Designing an antibody against an ACT domain protein

The target is an ACT domain-containing protein from the archaeal group Nitrososphaerota, and the sequence used here may be just one domain of it. The antibody's site lies mainly on beta strands and neighbouring loops, where hydrophobic side chains sit among charged ones.

Target sequence: MSRRRLLVRLSNSYEAVLKLLLFAKQGRISLRELHLKSDDDEISAEMVVEAPPEKVDWFVKKASGSPIVIECRSLE

Starting antibody Fv: VH: EVQLVESGGGLVQPGGSLKLSCAASGFTISDKYIHWVRQASGKGLEWVGRILSKSVNYATAYAASMRGRLTISRDDSKNTAFLQMNSLKSDDTAMYYCVIEGNFTLSQWGQGTLVTVSS VL: DIVMTQSPLSLSVTPGEPASISCRSSQSLELFPGVDMLEWYLQKPGQSPQPLIYLASSRASGVPDRFSGSGSGTDFTLKIIRVEAEDAGTYYCMQSLQKRHTFGQGTRLEIK

Predicted starting complex, target first:
Amino acid sequence: MSRRRLLVRLSNSYEAVLKLLLFAKQGRISLRELHLKSDDDEISAEMVVEAPPEKVDWFVKKASGSPIVIECRSLE
Amino acid sequence: EVQLVESGGGLVQPGGSLKLSCAASGFTISDKYIHWVRQASGKGLEWVGRILSKSVNYATAYAASMRGRLTISRDDSKNTAFLQMNSLKSDDTAMYYCVIEGNFTLSQWGQGTLVTVSS
Amino acid sequence: DIVMTQSPLSLSVTPGEPASISCRSSQSLELFPGVDMLEWYLQKPGQSPQPLIYLASSRASGVPDRFSGSGSGTDFTLKIIRVEAEDAGTYYCMQSLQKRHTFGQGTRLEIK
């Protein structure tokens, strides 16, 4: 188990946020904090999660493969 | 070979119009954000504007000084973006770069096309 | 618009010595705590610009680890531990916090 911060850029839609959360549920990732900020075009999200590193890597790949996720990366 | 090639630059009189093209090869632009950045000879970089992807409704934004005179558009089926410039002034003389945003940066730059606005 | 101010505007460095370039913004670039929307670019002579740093401190792909970015809020620094001849060019900071991105005026690095 490790605590990780993720920075995610999404389309500005409810569907994008819901799909992001569904990916976290699929990976059984423990979501500790979720911070969202939007402009007219995009939503920026900070996720603080606790999960094994391999599950975090899976989540980043899963999110990055979705057309509603513009960018996803783990912060250091 | 991944490339961005700008074209359509040249000499134009003040008050004139010009349409620049940015053709991508070796990758598709449909999910990419496209920016235009310019640089006058011997000067620094100036962000001009950008167009987002279909997933964010092709939203555009422009530098404050450029609003009303520029239109950025794209044709994903031709893998090409465009910068329409109107009411050109002499201080619009610059090299114009087409740029792809990726990995939280302006990651892929073209070689630029020169626009000269002079009588 | 956010104004980006670099210093110095020019510096000359002997190969193997360090270099440091400052960038200040007219308002905070913080998106989230510890996340600053500040990037660094290098334009080598006769070339298009290339990315060096994003999120204030993260190196772009292929950038040597002698380059490092630091800072937060309104004050940011790019450091080169040991300058090499290939590092010559003009360095720009840019903010991407707002839709309308703005560059600093550039810092020209010459190699002695």

HC and LC denote the antibody's heavy and light chains, each numbered sequentially rather than by an antibody scheme. All structures and binding outcomes here are computed, not measured.

At the start, HC Phe104 in CDR-H3 and LC Phe32 in CDR-L1 lie against the target's strands, while HC Arg50 and LC Lys99 form salt bridges to an acidic loop. Each mutant is made from and compared with the incumbent, the best design so far, and its mutations carry forward only if it takes that place.

1. What does LC Pro33Asn do in CDR-L1? Result: predicted affinity is about the same. Either residue makes a backbone hydrogen bond to target Arg5, which may explain why the side chain matters little. Elsewhere, LC Lys99 trades its salt bridge with target Asp40 for a hydrogen bond to the Asp39 backbone.

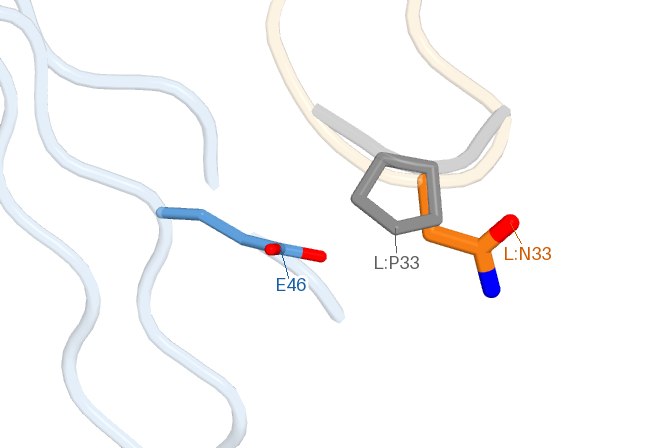
LC Pro33Asn beside target Glu46, with the old side chain in gray, the new one in orange and the target in blue. The close-ups each come from a single predicted structure, whose polar contacts are dashed; the description keeps to bonds found in a majority of the models.

2. How does HC Ala59Tyr/Glu101Trp fare? Result: the predicted effect is neutral. The tyrosine rests against target Asp41, as alanine did. The tryptophan gives up a salt bridge with target Arg9 to pack against and hydrogen bond with Glu71, while HC Tyr33 loses hold of target Glu42. Gains and losses may roughly cancel.

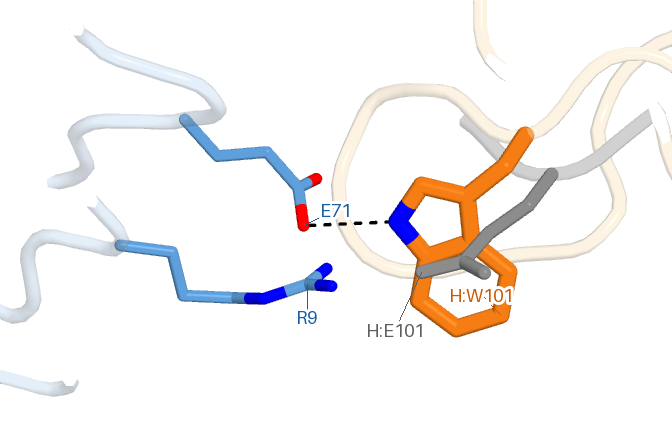
HC Glu101Trp with target Arg9 and Glu71.

3. What about an aromatic ring in CDR-L1, through LC Leu31Phe? Result: this mutation is expected to hurt. The backbone hydrogen bond to target Lys37 and the contact with Ser44 both survive, and the ring adds packing against Lys37. These contacts do not explain the decline.

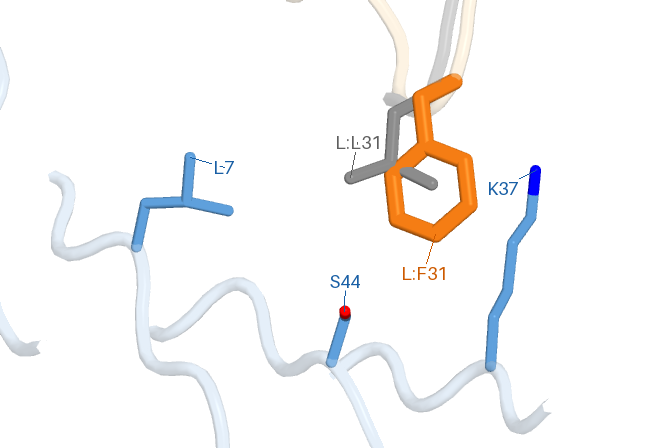
LC Leu31Phe with target Leu7, Lys37 and Ser44.

4. What happens with LC Leu31Glu/Leu55Tyr? Result: predicted affinity is lower. The glutamate hydrogen bonds to target Ser44 where leucine packed against it. The tyrosine, in CDR-L2, still touches target Leu7, but HC Phe104 no longer does. Reduced packing could be the cost, though neither mutation is tested alone.

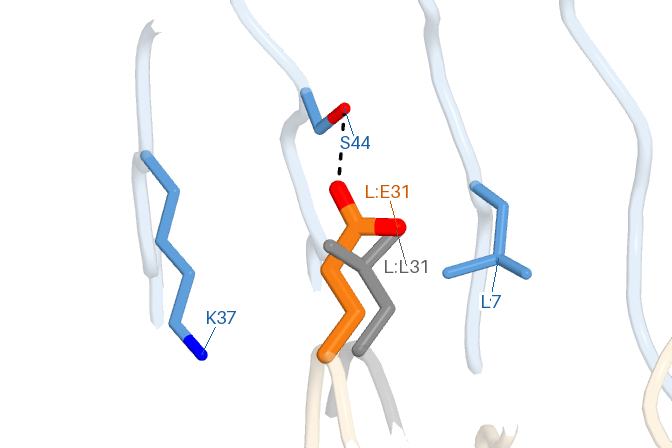
LC Leu31Glu near target Leu7, Lys37 and Ser44.

5. What follows from pairing HC Asp31Arg with LC Pro33Glu? Result: the mutant is expected to be a stronger binder, and it becomes the incumbent. In CDR-H1, the aspartate had no lasting contact, whereas arginine hydrogen bonds to the backbone of target Ser64, Gly65 and Ser66. These lie at the end of a helix, where exposed carbonyls generally suit a long, positive hydrogen bond donor. LC Glu33 simply keeps the backbone bond to target Arg5. The new contacts are the arginine's, but the gain belongs to the pair.

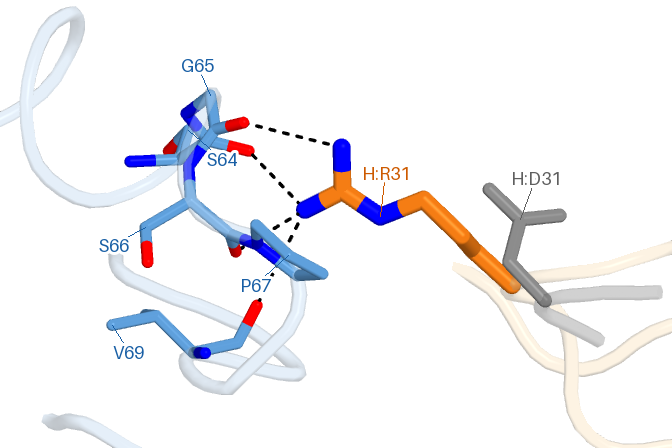
HC Asp31Arg with target Ser64, Gly65, Ser66 and Pro67.

6. How do the smaller side chains of HC Arg31Val/Phe104Ser perform? Result: the predicted effect is negative. Valine loses the bonds at the end of the helix. Serine hydrogen bonds to target Glu71 and Arg73, but gives up the ring's packing across Leu7, Arg9, Glu71 and Arg73. Either loss could account for the drop.

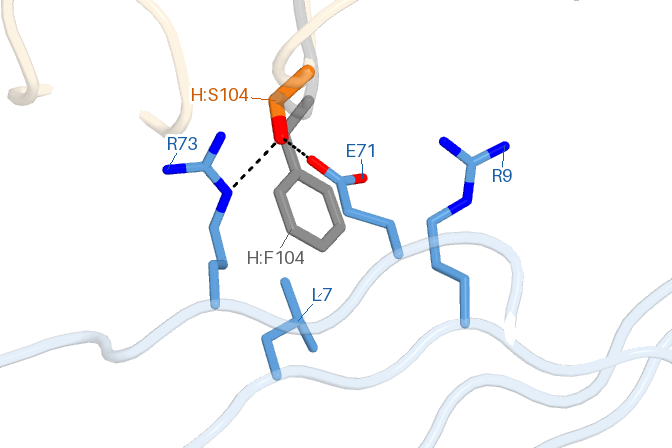
HC Phe104Ser with target Leu7, Arg9, Glu71 and Arg73.

7. What does HC Ser55Ile/Ala59Asn do in CDR-H2? Result: predicted affinity is essentially unchanged. The serine's hydrogen bonds to target Ser11 and Pro67 disappear, and isoleucine only grazes those residues. Asparagine adds a hydrogen bond to target Asp41, which may compensate.

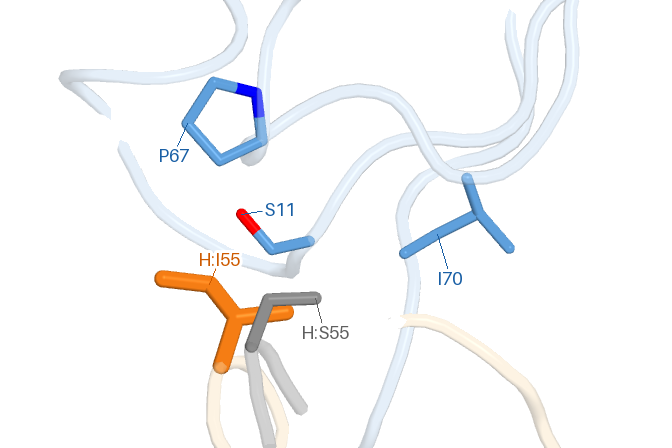
HC Ser55Ile near target Ser11, Pro67 and Ile70.

8. What comes of HC Val56Asn/Gly102Ala/Phe104Trp? Result: predicted affinity is higher, and all three mutations pass into the new incumbent. Tryptophan covers the same target residues as phenylalanine and extends to Cys72. Like their predecessors, HC Asn56 rests on target Ser11 and HC Ala102 brushes target Glu71. A broader ring plausibly fits this strand surface better, but the mutations are not separated, and contacts also shift at HC Arg31, HC Ser55 and LC Lys99.

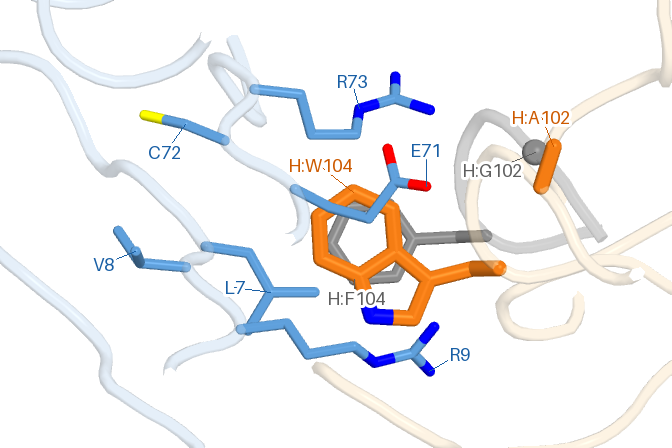
HC Gly102Ala/Phe104Trp with target Leu7, Arg9, Glu71, Cys72 and Arg73.

9. Where does LC Phe32Met/Ser58Gly lead? Result: the mutant is expected to be a much weaker binder. Methionine keeps the phenylalanine's contacts with target Ser44, Ala45 and Glu46, but loses Leu7, His35 and Lys37. Glycine removes only a glancing contact with target Arg73. A likely reading is that a flexible chain cannot span these strands as a flat ring does.

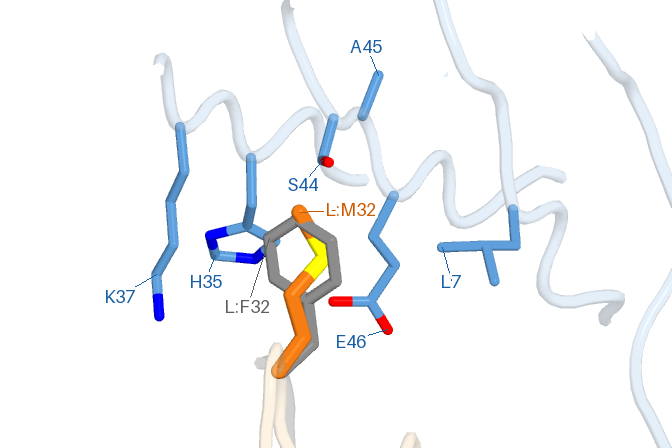
LC Phe32Met with target Leu7, His35, Lys37 and Ser44 to Glu46.

10. What is the effect of the acidic pair HC Ser55Glu/Trp104Glu? Result: it is expected to hurt. HC Glu104 forms a salt bridge with target Arg9, but sheds most of the tryptophan's packing and sits close to the target's negatively charged Glu71. HC Glu55 touches target Pro67 without the serine's hydrogen bond. Lost contacts and repulsion probably outweigh the new charge pair.

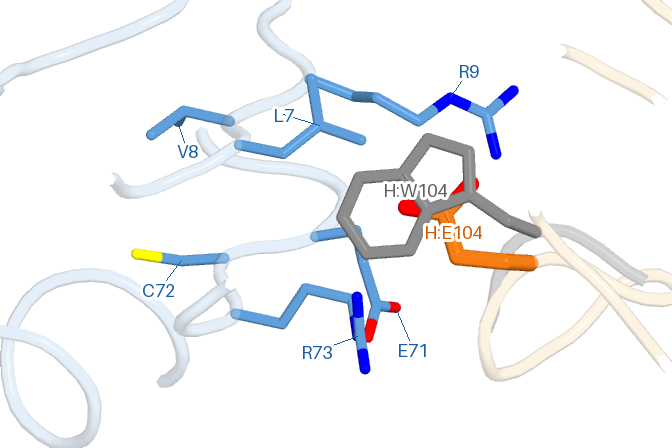
HC Trp104Glu with target Leu7, Arg9, Glu71 and Arg73.

11. How does LC Phe32Leu fare? Result: predicted affinity is far lower. The mutant cannot be placed reliably on the target, so its contacts are unknown. Because leucine is also hydrophobic and nothing else changes, the outcome suggests that the ring's size or shape matters.

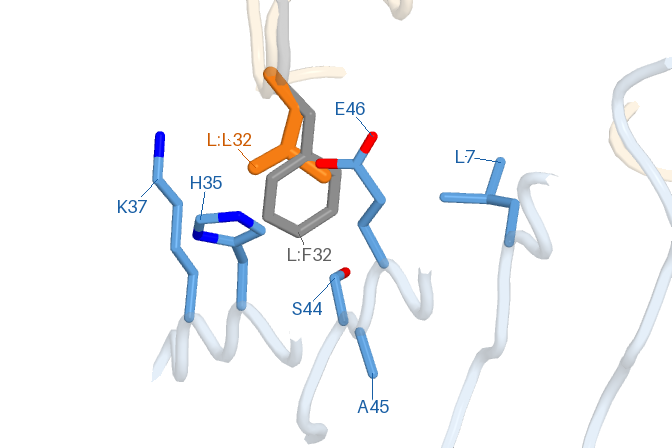
LC Phe32Leu overlaid on the incumbent's pose, with target Leu7, His35, Lys37 and Glu46.

12. What do the two rings of LC Leu55Phe/Lys99Tyr bring? Result: their predicted effect is negative. Phenylalanine keeps contact with target Leu7 and adds Leu75. In CDR-L3, however, tyrosine finds no stable partner, whereas lysine bonded to the backbone of target Asp39 and paired with Asp41. Removing a positive charge beside this acidic loop is a plausible cause, though the phenylalanine may contribute.

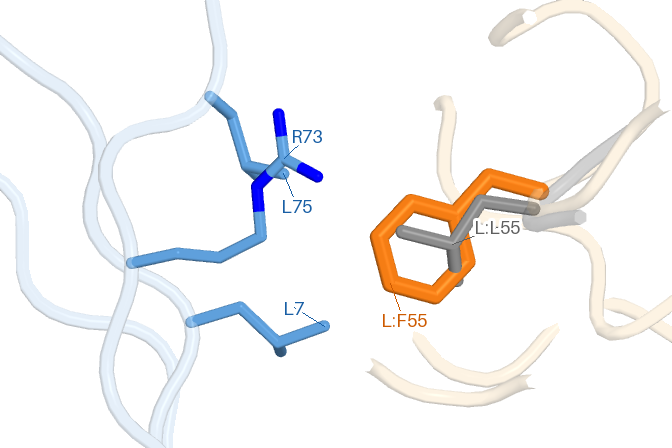
LC Leu55Phe with target Leu7, Arg73 and Leu75.

13. What about the beta-branched side chain of LC Phe32Ile? Result: this mutation is expected to hurt badly. The prediction yields no dependable arrangement of the complex from which to read contacts. Like leucine, isoleucine presumably lacks the broad face that phenylalanine lays across the strands.

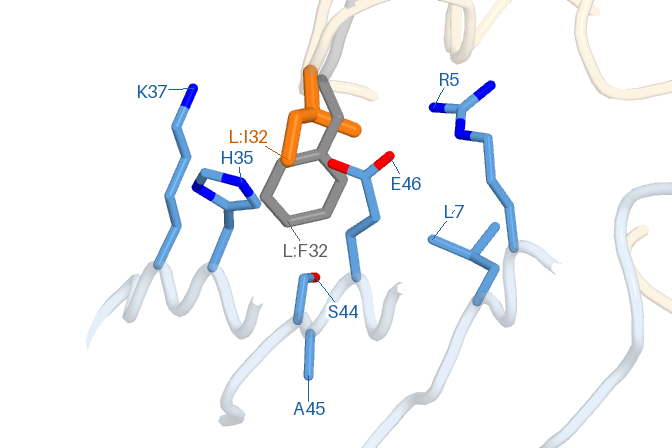
LC Phe32Ile overlaid on the incumbent's pose, with target Leu7, His35, Lys37 and Glu46.

14. What happens when HC Glu101Asp shortens an acidic side chain in CDR-H3? Result: the predicted effect is positive, and this mutant takes over as incumbent. Both residues form a salt bridge with target Arg9. Meanwhile, HC Arg31 regains a hydrogen bond to the backbone of target Ser64 and stops packing against Pro67. The shorter acid may hold the bridge in a better geometry, but the contacts alone do not settle the reason.

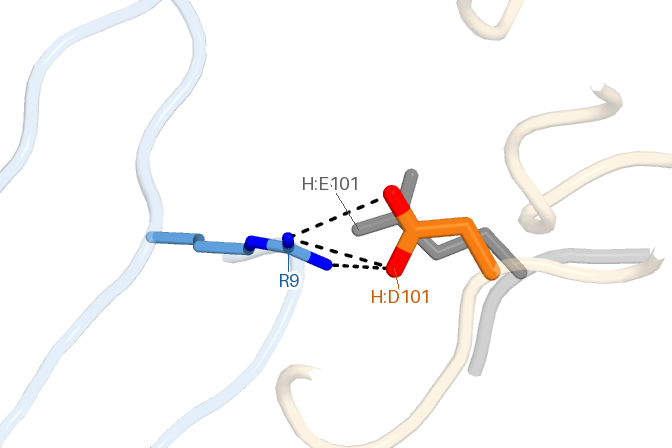
HC Glu101Asp beside target Arg9.

15. How does CDR-H3 respond to HC Ala102Leu/Trp104Ser? Result: predicted affinity is much lower. Serine hydrogen bonds to target Glu71, but the tryptophan's packing over Leu7 to Arg9 and Glu71 to Arg73 is gone. The leucine makes no persistent contact. As in mutants 6 and 10, polar bonds seem a poor exchange for an aromatic surface.

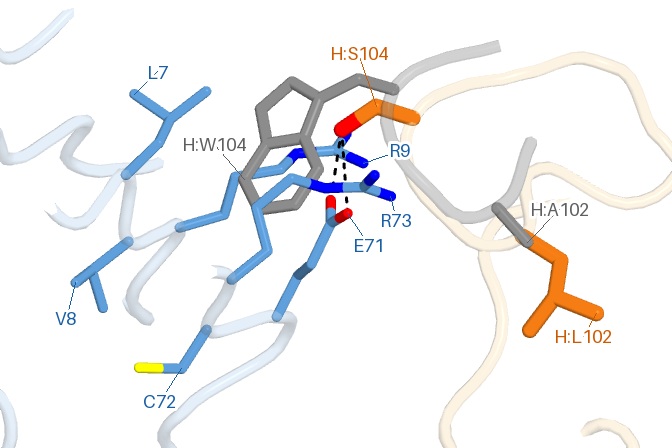
HC Ala102Leu/Trp104Ser with target Leu7 to Arg9 and Glu71 to Arg73.

16. What does HC Tyr33Arg/Ser53Leu change? Result: the mutant is expected to bind about as well as the incumbent. Arginine turns the tyrosine's hydrogen bond with target Glu42 into a salt bridge, but loses Ile70 and brings positive charge near Arg9. The leucine picks up contact with target Ile70, so the exchanges may balance.

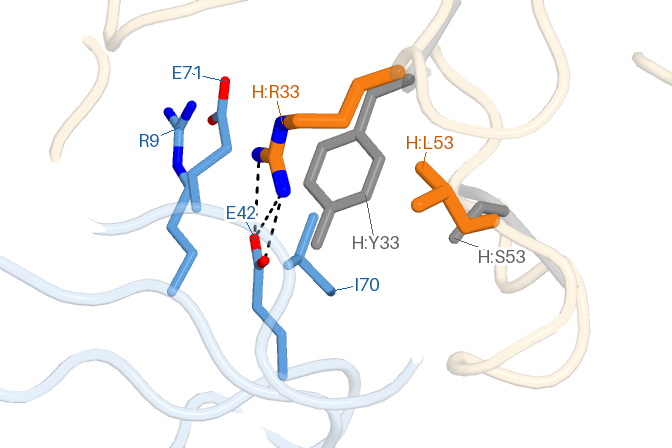
HC Tyr33Arg/Ser53Leu with target Arg9, Glu42, Ile70 and Glu71.

17. What if HC Tyr33Asn is combined with LC Phe32Val? Result: the predicted effect is strongly negative. Asparagine only skims target Arg9, Glu42 and Ile70, where tyrosine packed, and valine retains just Glu46 from the phenylalanine's patch. New hydrogen bonds from CDR-H2 to target Ser11 apparently cannot make up for the missing rings.

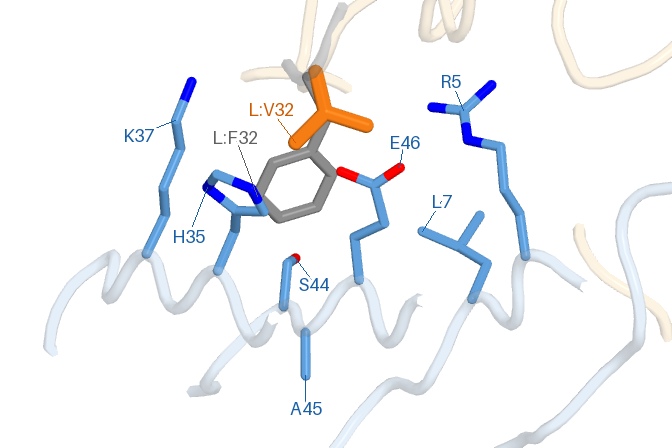
LC Phe32Val with target Leu7, His35, Lys37 and Ser44 to Glu46.

18. How does HC Arg50His/Ala102Arg perform alongside LC Phe32Gln? Result: a far weaker binder is expected. Histidine loses the salt bridge to target Asp41, and HC Arg102, like alanine, hardly meets target Glu71. Glutamine packs only against target Glu46. The decline fits the other replacements of LC Phe32, although the lost salt bridge may add to it.

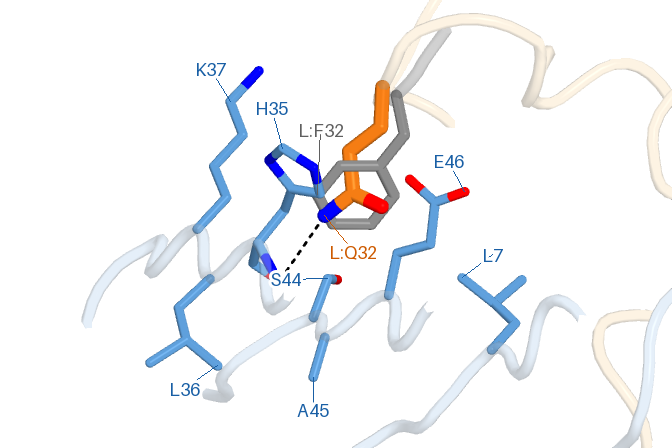
LC Phe32Gln with target Leu7, His35 to Lys37 and Ser44 to Glu46.

The best design overall is mutant 14, which carries HC Asp31Arg/Val56Asn/Glu101Asp/Gly102Ala/Phe104Trp and LC Pro33Glu. Its predicted affinity is far higher than that of the starting antibody, and its interface is modelled with confidence.

Final sequence: VH: EVQLVESGGGLVQPGGSLKLSCAASGFTISRKYIHWVRQASGKGLEWVGRILSKSNNYATAYAASMRGRLTISRDDSKNTAFLQMNSLKSDDTAMYYCVIDANWTLSQWGQGTLVTVSS VL: DIVMTQSPLSLSVTPGEPASISCRSSQSLELFEGVDMLEWYLQKPGQSPQPLIYLASSRASGVPDRFSGSGSGTDFTLKIIRVEAEDAGTYYCMQSLQKRHTFGQGTRLEIK

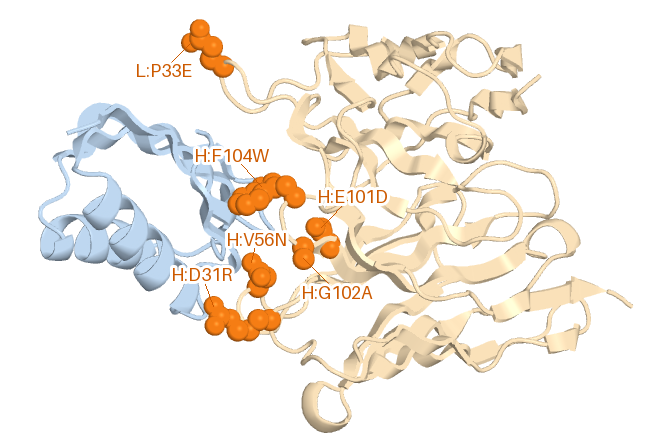
The final complex, with the target in pale blue, the antibody in pale orange and the side chains that differ from the start as orange spheres.

Against this target, the predictions favor two aromatic anchors on the strands. The clearest is phenylalanine at LC 32, covering target Leu7, His35, Lys37 and Ser44 to Glu46. Every mutant that replaces it has far lower predicted affinity, although no other aromatic residue is tried. The second is HC 104, where tryptophan spans target Leu7 to Arg9 and Glu71 to Arg73. The evidence there is less direct, since that position always changes alongside others.

Around these anchors, the predictions favor matched polar groups. Aspartate is preferred to glutamate at HC 101, opposite target Arg9. The best design also has arginine at HC 31 reaching the backbone at the helix end, with HC Arg50 and LC Lys99 facing the acidic loop around target Asp41. LC 33 and HC 59 appear more tolerant of change.

The predictions argue against aliphatic or polar substitutes at LC 32, small or acidic residues at HC 104, phenylalanine in place of LC Leu31 and, more tentatively, removing positive charge near the acidic loop. In these models, a new hydrogen bond or salt bridge does not repay the loss of either aromatic anchor.